# Side-chain changes at the interface of a minibinder and an Rrf2 regulator

Target, a bacterial Rrf2 family transcriptional regulator: MILSKACTYGLLAAFYVAKENEHEYVSIREMSNDLNISFHFLTKILQKLTSYGLMHSHKGPKGGVSLTREPRLISLKEIILAIDGDAVFTHCILGLPGCGHQKPCPIHHEWAPVRDNFLKMVANTTLADSSEGIRDLHYRIKME

Starting minibinder, 90 residues: DEEEELEDRMDEKILKMIDKNMKKNGFKDFDELIDNEDLRMLIDYKLEEVKEKVFKMFREGYSYKELMKYLEKEVDKALDKIFREFKKEQ

Predicted starting complex, target first:
Amino acid sequence: MILSKACTYGLLAAFYVAKENEHEYVSIREMSNDLNISFHFLTKILQKLTSYGLMHSHKGPKGGVSLTREPRLISLKEIILAIDGDAVFTHCILGLPGCGHQKPCPIHHEWAPVRDNFLKMVANTTLADSSEGIRDLHYRIKME
Amino acid sequence: DEEEELEDRMDEKILKMIDKNMKKNGFKDFDELIDNEDLRMLIDYKLEEVKEKVFKMFREGYSYKELMKYLEKEVDKALDKIFREFKKEQ
Repeated sequence: MILSKACTYGLLAAFYVAKENEHEYVSIREMSNDLNISFHFLTKILQKLTSYGLMHSHKGPKGGVSLTREPRLISLKEIILAIDGDAVFTHCILGLPGCGHQKPCPIHHEWAPVRDNFLKMVANTTLADSSEGIRDLHYRIKME
Repeated sequence: DEEEELEDRMDEKILKMIDKNMKKNGFKDFDELIDNEDLRMLIDYKLEEVKEKVFKMFREGYSYKELMKYLEKEVDKALDKIFREFKKEQ
């Protein structure tokens, strides 16, 4: 996987919250059930997004999380940076230490354009572009 | 309702206990847990098992103090064992 599992869950959670614009706060327990992500792990991921200023959290019976900005203003890159940092944008496909601009691996010339196009895609895609239908894809999210 | 409130209190306590046991056992951050599917599934299974027992005790009339004492004991024991075994494999 190009993205960590934590990052994948963070993206799913961000899209989920972006779609739920009818509520001031999105219930973490409802999100956990709909996304099939354990409550405790989802909560820790959301805390990471909150600490990076991408979400607000609110305690209490009607509490949960919300986005700090309009979905159209939040890129996928911001979510990835908050959870995985910039490693996916700078790493060697072979996983070798020191690979990159200083000591390119044997396939760096082939990999670098692919990685750069991925960076462009996530930088130019927002939570508004892909937020629809996440609940309708519930069965695709569940693991068998 | 009362069970929903109990679950919220349990989950809040469990989150703190996960943090405590991670530090105790040398974990750098939470991503180390999330990215290991077997570890996640084992933790989820054990936590669900303990929470189900607490709900059963609640329905049998145990006090909040008794419920939280049971929760703390069993969650701490389960997490400590799970994290120790994981670090031994590294």

The site centred on a target helix bearing H40, F41, T43, K44, I45 and K48. Around it lay the target's K5, A6, Y9, R29 and S38, and a loop running from K59 to K62. The binder met this largely basic and aromatic surface with its first two helices and the loop between them.

All structures and effects on binding were computed, not measured. Each variant was compared with the parent sequence, meaning the best design up to that point.

## The helices facing the target's H40 and R29

The first variant combined D19→W in helix 1 with R40→E and L47→Y in helix 2. Predicted binding was reduced. In the parent, D19 formed a salt bridge with the target's K44, R40 hydrogen-bonded to target Y9 and lay against target F41, and L47 touched target H40. Tryptophan could not preserve the charge pair, but the variant had no reliable placement, and the loss could not be assigned to one change.

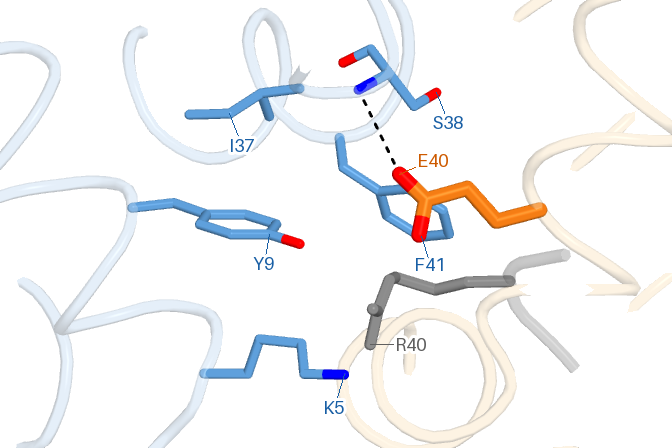
Binder R40→E near target K5, Y9 and F41, with the old side chain gray, the new one orange and target residues blue. Throughout, dashed lines are the polar contacts of just the one model drawn; only those that persist from model to model count as bonds in the text.

D11→N and E12→D, both in helix 1, scored below the parent sequence. D11 had paired with the target's R29, packed against its F39 and H40, and hydrogen-bonded to that histidine; E12 had no lasting contact. Asparagine kept the size of aspartate without its charge, which may have mattered, although the resulting complex was too uncertain to interpret.

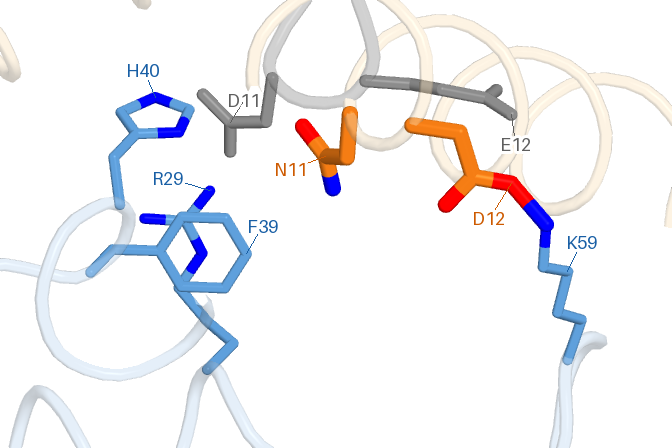
Binder D11→N and E12→D, with target R29, F39, H40 and K59.

Pairing D11→L with the loop change F30→K gave a predicted loss. Leucine could not form a salt bridge with target R29, while lysine put a positive charge where a ring had rested against target F41 and K44. Either could have been costly, and no dependable binding arrangement emerged.

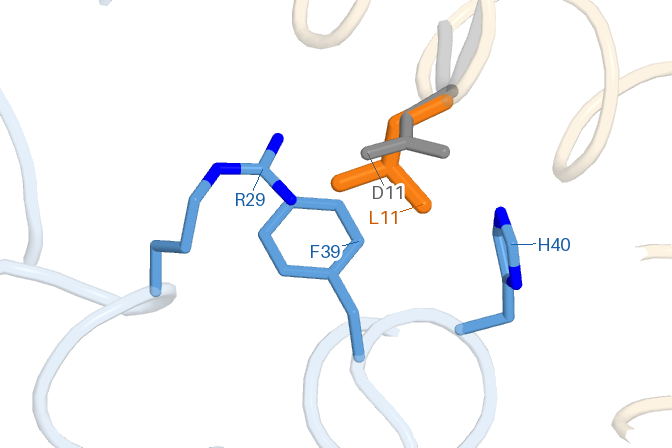
Binder D11→L overlaid on the parent's pose, beside target R29, F39 and H40.

A variant with D11→S and, in the loop, E37→T was expected to be a weaker binder. Its position on the target was unresolved. E37 had made no steady contact, so suspicion fell on the short, neutral serine. All the replacements of D11 removed the charge facing target R29, though none was tested alone.

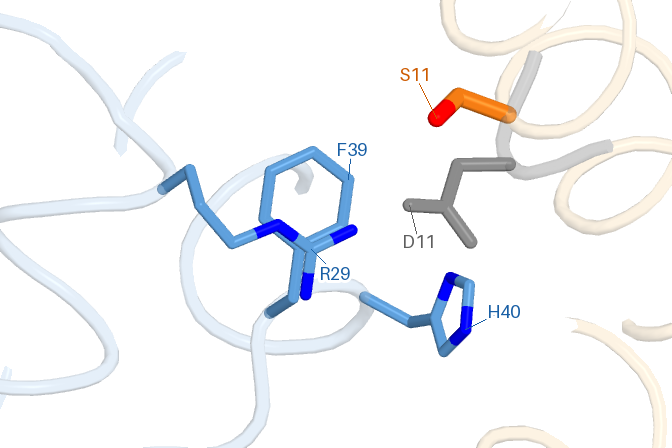
Binder D11→S with target R29, F39 and H40.

## Binder position 8 and the connecting loop

Next came D8→Y in helix 1, I34→P in the loop and R40→E in helix 2. Predicted binding was improved. Position 8 exchanged a salt bridge with target R29 for packing against target G60 and P61 and a hydrogen bond to the G60 backbone. Glycine leaves the backbone exposed, and proline offers a good surface for an aromatic ring.

E40 gave up arginine's hydrogen bond to target Y9, but paired with target K5 and stayed against F41. P34 abandoned isoleucine's packing on the target's K5, A6, Y9, F41 and I45. Since R40→E had also appeared in a lower-scoring variant, its effect could not be separated from its companions. All three changes were carried forward.

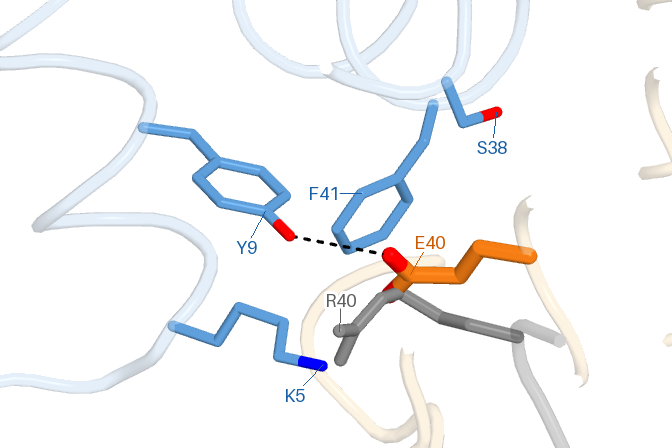
Binder R40→E with target K5, Y9, S38 and F41.

Y8→V, F30→L and E37→I together produced a large predicted loss. Valine lacked the reach and hydroxyl that tyrosine had used at target G60 and P61, and leucine removed the ring beside target F41 and K44. E37 had only grazed target K5 and Y9. With no trustworthy complex, the share of each change remained unknown.

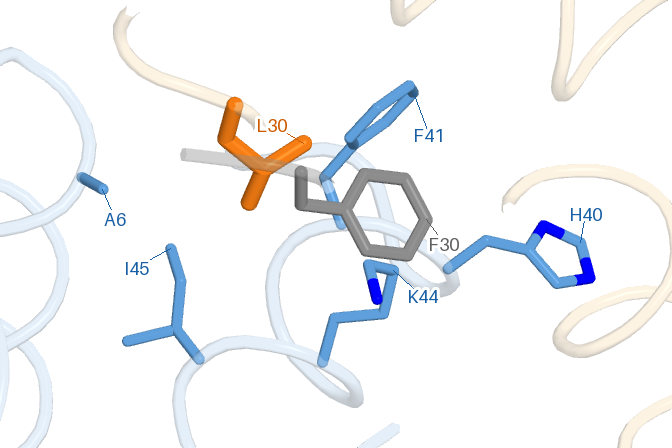
Binder F30→L with target A6, H40, F41, K44 and I45.

On its own, Y8→N was predicted to weaken binding greatly, which isolated the importance of this position. The variant could not be docked with confidence. Asparagine can form hydrogen bonds, but it was probably too short and too polar to replace tyrosine against the target's G60 and P61.

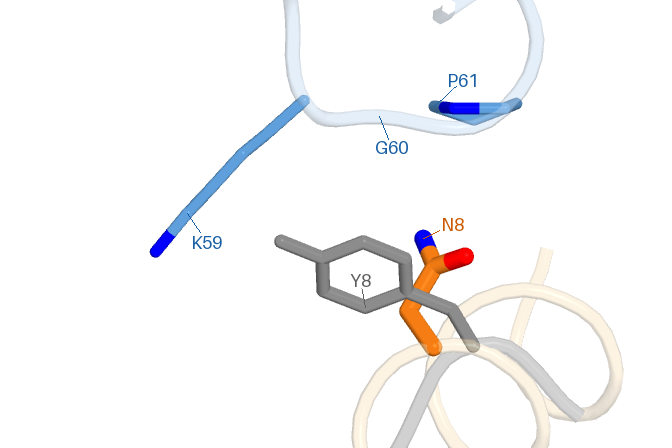
Binder Y8→N beside target K59, G60 and P61.

Y8→D, accompanied by E48→R in helix 2, scored far below the parent sequence. Restoring the original aspartate removed the ring from the target's loop, while arginine replaced a salt-bridge partner of target R29 with a like charge. Both were plausible liabilities, but the binding geometry was unclear.

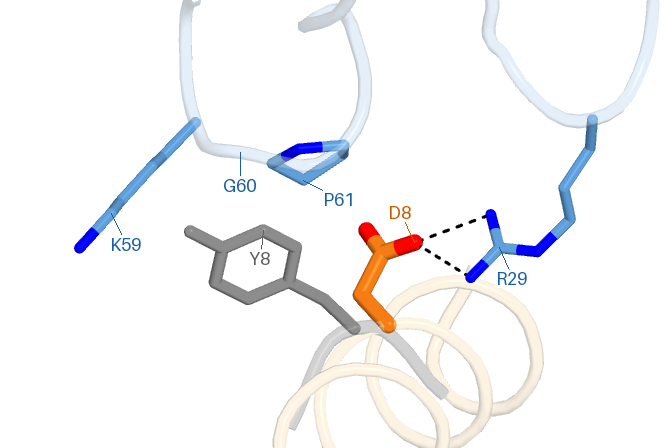
Binder Y8→D with target R29, K59, G60 and P61.

## Contacts around the target's K5, H40 and P61

With I14→M in helix 1 and E40→K, predicted binding was reduced. Methionine only brushed the target's H40, against which isoleucine had packed. The lysine still lay on target F41 but could not pair with target K5. Looser packing, the charge reversal or both may have been responsible.

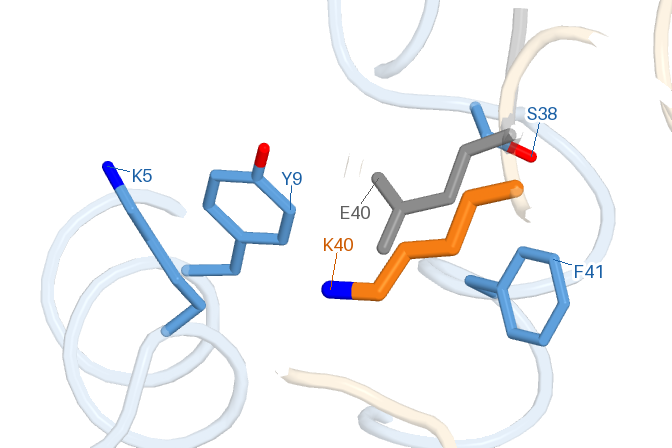
Binder E40→K with target K5, Y9, S38 and F41.

Y8→F with K81→E, in helix 3, was expected to be a weaker binder. K81 had no persistent target contact, whereas phenylalanine lacked the hydroxyl that had bonded to the backbone of target G60. This suggested a role for the hydroxyl, although the modelled complex was too doubtful to confirm it.

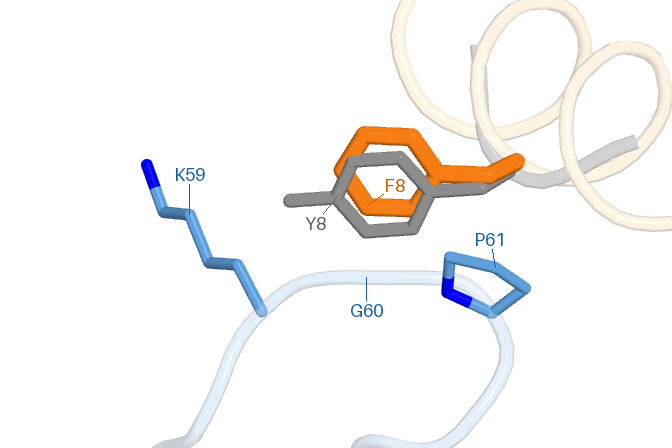
Binder Y8→F beside target K59, G60 and P61.

Another variant combined Y8→F with L47→F and E48→D, and scored below the parent sequence. Here F8 packed on target G60 and P61 without the hydrogen bond, and the shorter D48 lost the salt bridge to target R29. F47 made fuller contact with target H40 than leucine had, binder D11 regained its hydrogen bond to that histidine, and binder D29 paired with target K48. These additions apparently did not compensate.

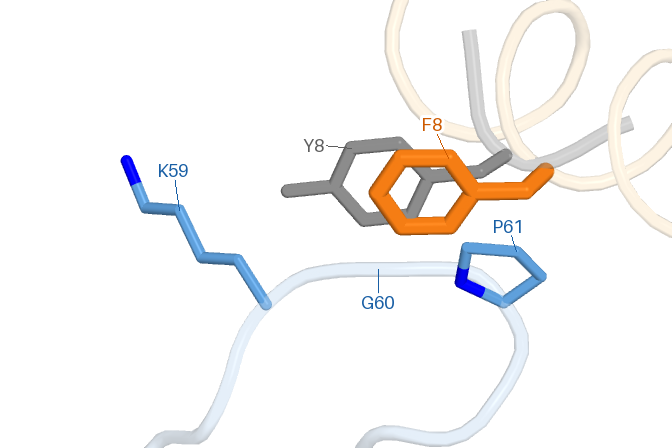
Binder Y8→F with the target loop residues K59, G60 and P61.

The combination of Y8→H, the loop change D31→N and E40→D gave a predicted loss. Histidine also lay against target G60 and P61 without bonding to the backbone. N31 lost aspartate's salt bridge to target K48, making only slight contact with it and with target I83. D40 retained the contacts with target K5 and F41, so the other two changes were likelier causes.

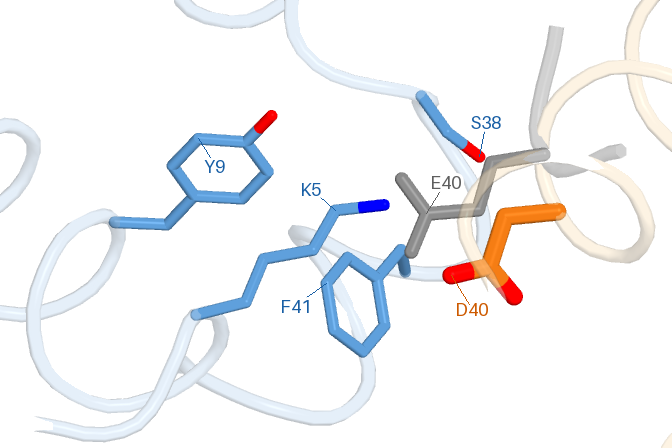
Binder E40→D with target K5, Y9, S38 and F41.

E5→M, near the start of helix 1, left predicted binding essentially unchanged. Methionine packed on the target's P61, which glutamate had scarcely reached. Extra contact at this edge of the site evidently added little, and the change was not kept.

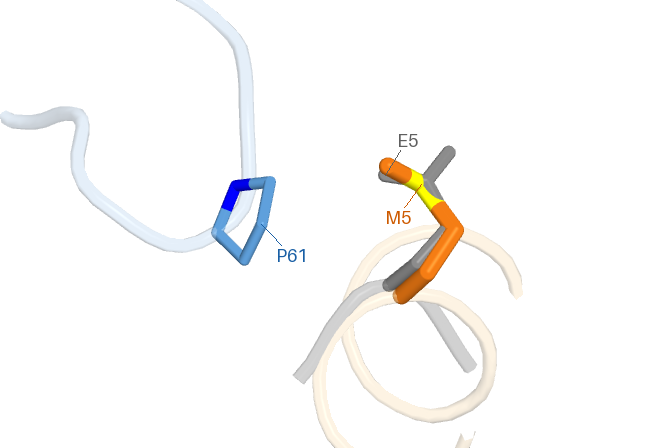
Binder E5→M beside target P61.

## The surface around the target's F41

The single change D31→L brought a large predicted gain and entered the parent sequence. Aspartate had formed a salt bridge with target K48; leucine instead packed among the target's A6, F41, K44 and I45. It thus covered part of the nonpolar patch that binder I34 had occupied at the start. Burying this surface was probably worth more than an exposed charge pair, which must compete with water.

Nearby, binder F30 gained contact with target H40, binder D38 paired with target K5, and binder E40 made a backbone hydrogen bond with target S38. The loop may therefore have settled more closely as a whole.

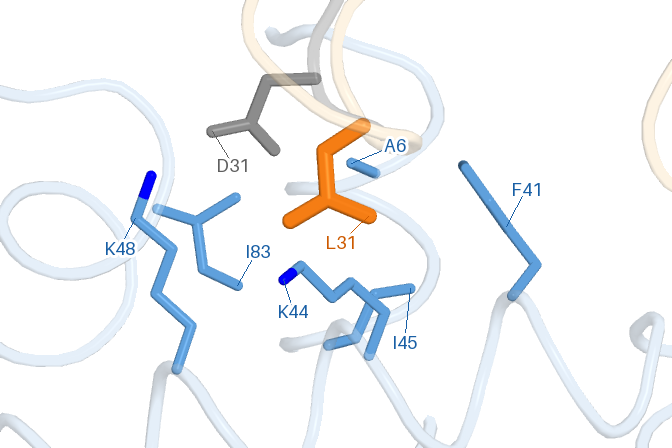
Binder D31→L with target A6, F41, K44, I45, K48 and I83.

D19→P with P34→A was predicted to weaken binding sharply. D19 had paired with target K44, while P34 only skimmed target K5. Proline removed that charge and, lacking a backbone NH, may have disrupted helix 1; alanine may have loosened the loop. No convincing pose was available to distinguish these possibilities.

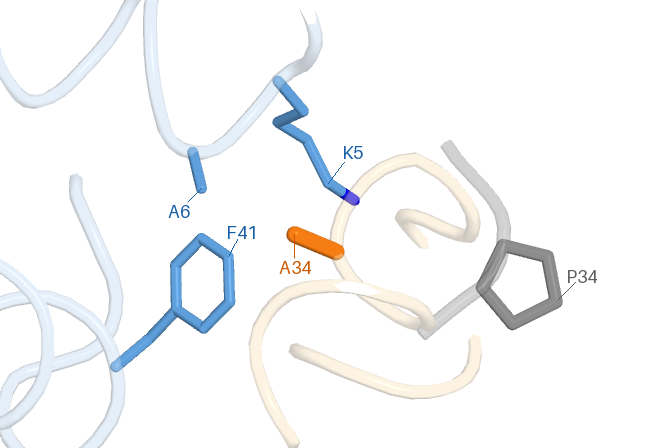
Binder P34→A overlaid on the parent's pose, near target K5, A6 and F41.

When E40→D was tested alone, predicted binding was about the same, and glutamate was retained. Aspartate still packed against target S38 and F41 but lost the salt bridge to K5 and the backbone hydrogen bond with S38. Those bonds seemed dispensable in this parent, perhaps because binder D38 was also available to pair with target K5.

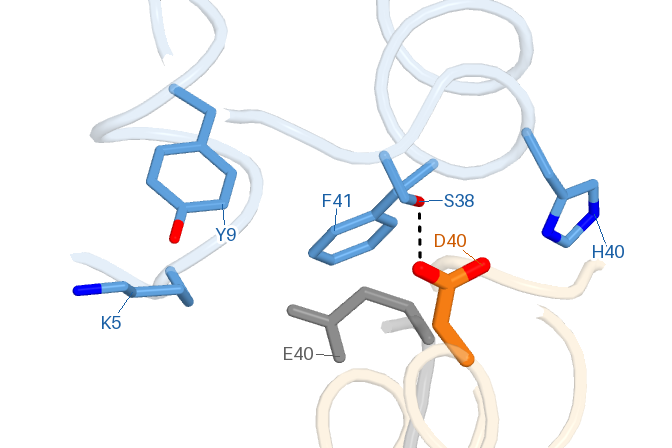
Binder E40→D with target K5, Y9, S38, H40 and F41.

E7→Q in helix 1, together with F30→M, scored above the parent sequence, and both were kept. Glutamine gave up a salt bridge with target R29 and hardly contacted it. Methionine stayed against target H40 and F41 but left K44, and binder L15 lost contact with target H40. A flexible methionine may have fitted better beside binder L31, but the contacts did not explain the gain, and neither change was isolated.

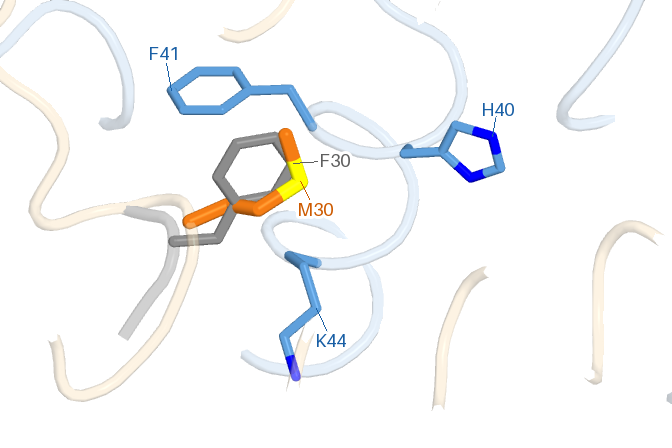
Binder F30→M with target H40, F41 and K44.

## The resulting interface

The best design carried E7→Q, D8→Y, F30→M, D31→L, I34→P and R40→E. Its interface was modelled with confidence, and it was expected to be a much stronger binder than the starting design.

Final sequence: DEEEELQYRMDEKILKMIDKNMKKNGFKDMLELPDNEDLEMLIDYKLEEVKEKVFKMFREGYSYKELMKYLEKEVDKALDKIFREFKKEQ

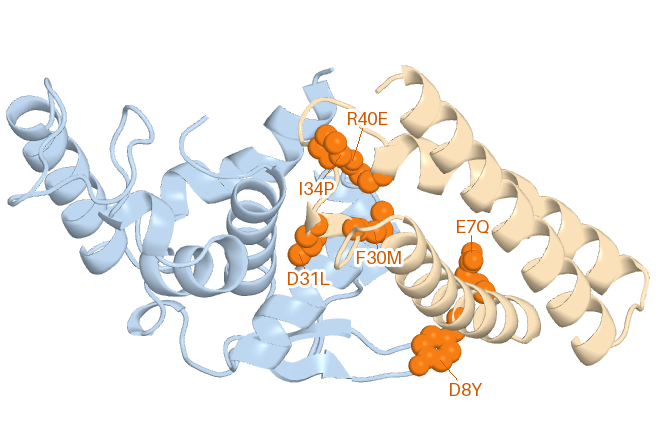
The final complex, with the target pale blue, the binder pale orange and side chains that differ from the start as orange spheres.

The predictions most clearly favored leucine at binder position 31, against the target's A6, F41, K44 and I45, and tyrosine at position 8, with its ring on the target's K59–P61 loop and a hydrogen bond to the G60 backbone. Between them, binder I14, I18 and M30 supplied nonpolar cover for target H40, and binder L15 packed on target T43 and K44.

Around this packing, the favored design placed acids opposite the target's basic residues: D11 and E48 at R29, D19 at K44, and D38 and E40 at K5. Position 40 accepted either acid, and binder D44 hydrogen-bonded to target S38 and the F39 backbone.

The predictions argued against replacing Y8, especially with a small side chain, and against aspartate at position 31. Less directly, since the changes came in groups, they disfavored removing the acids at 11, 19 and 48, shortening E48, or placing lysine at 30 or 40. They did not favor every possible salt bridge: the largest gain came from exchanging one for nonpolar packing.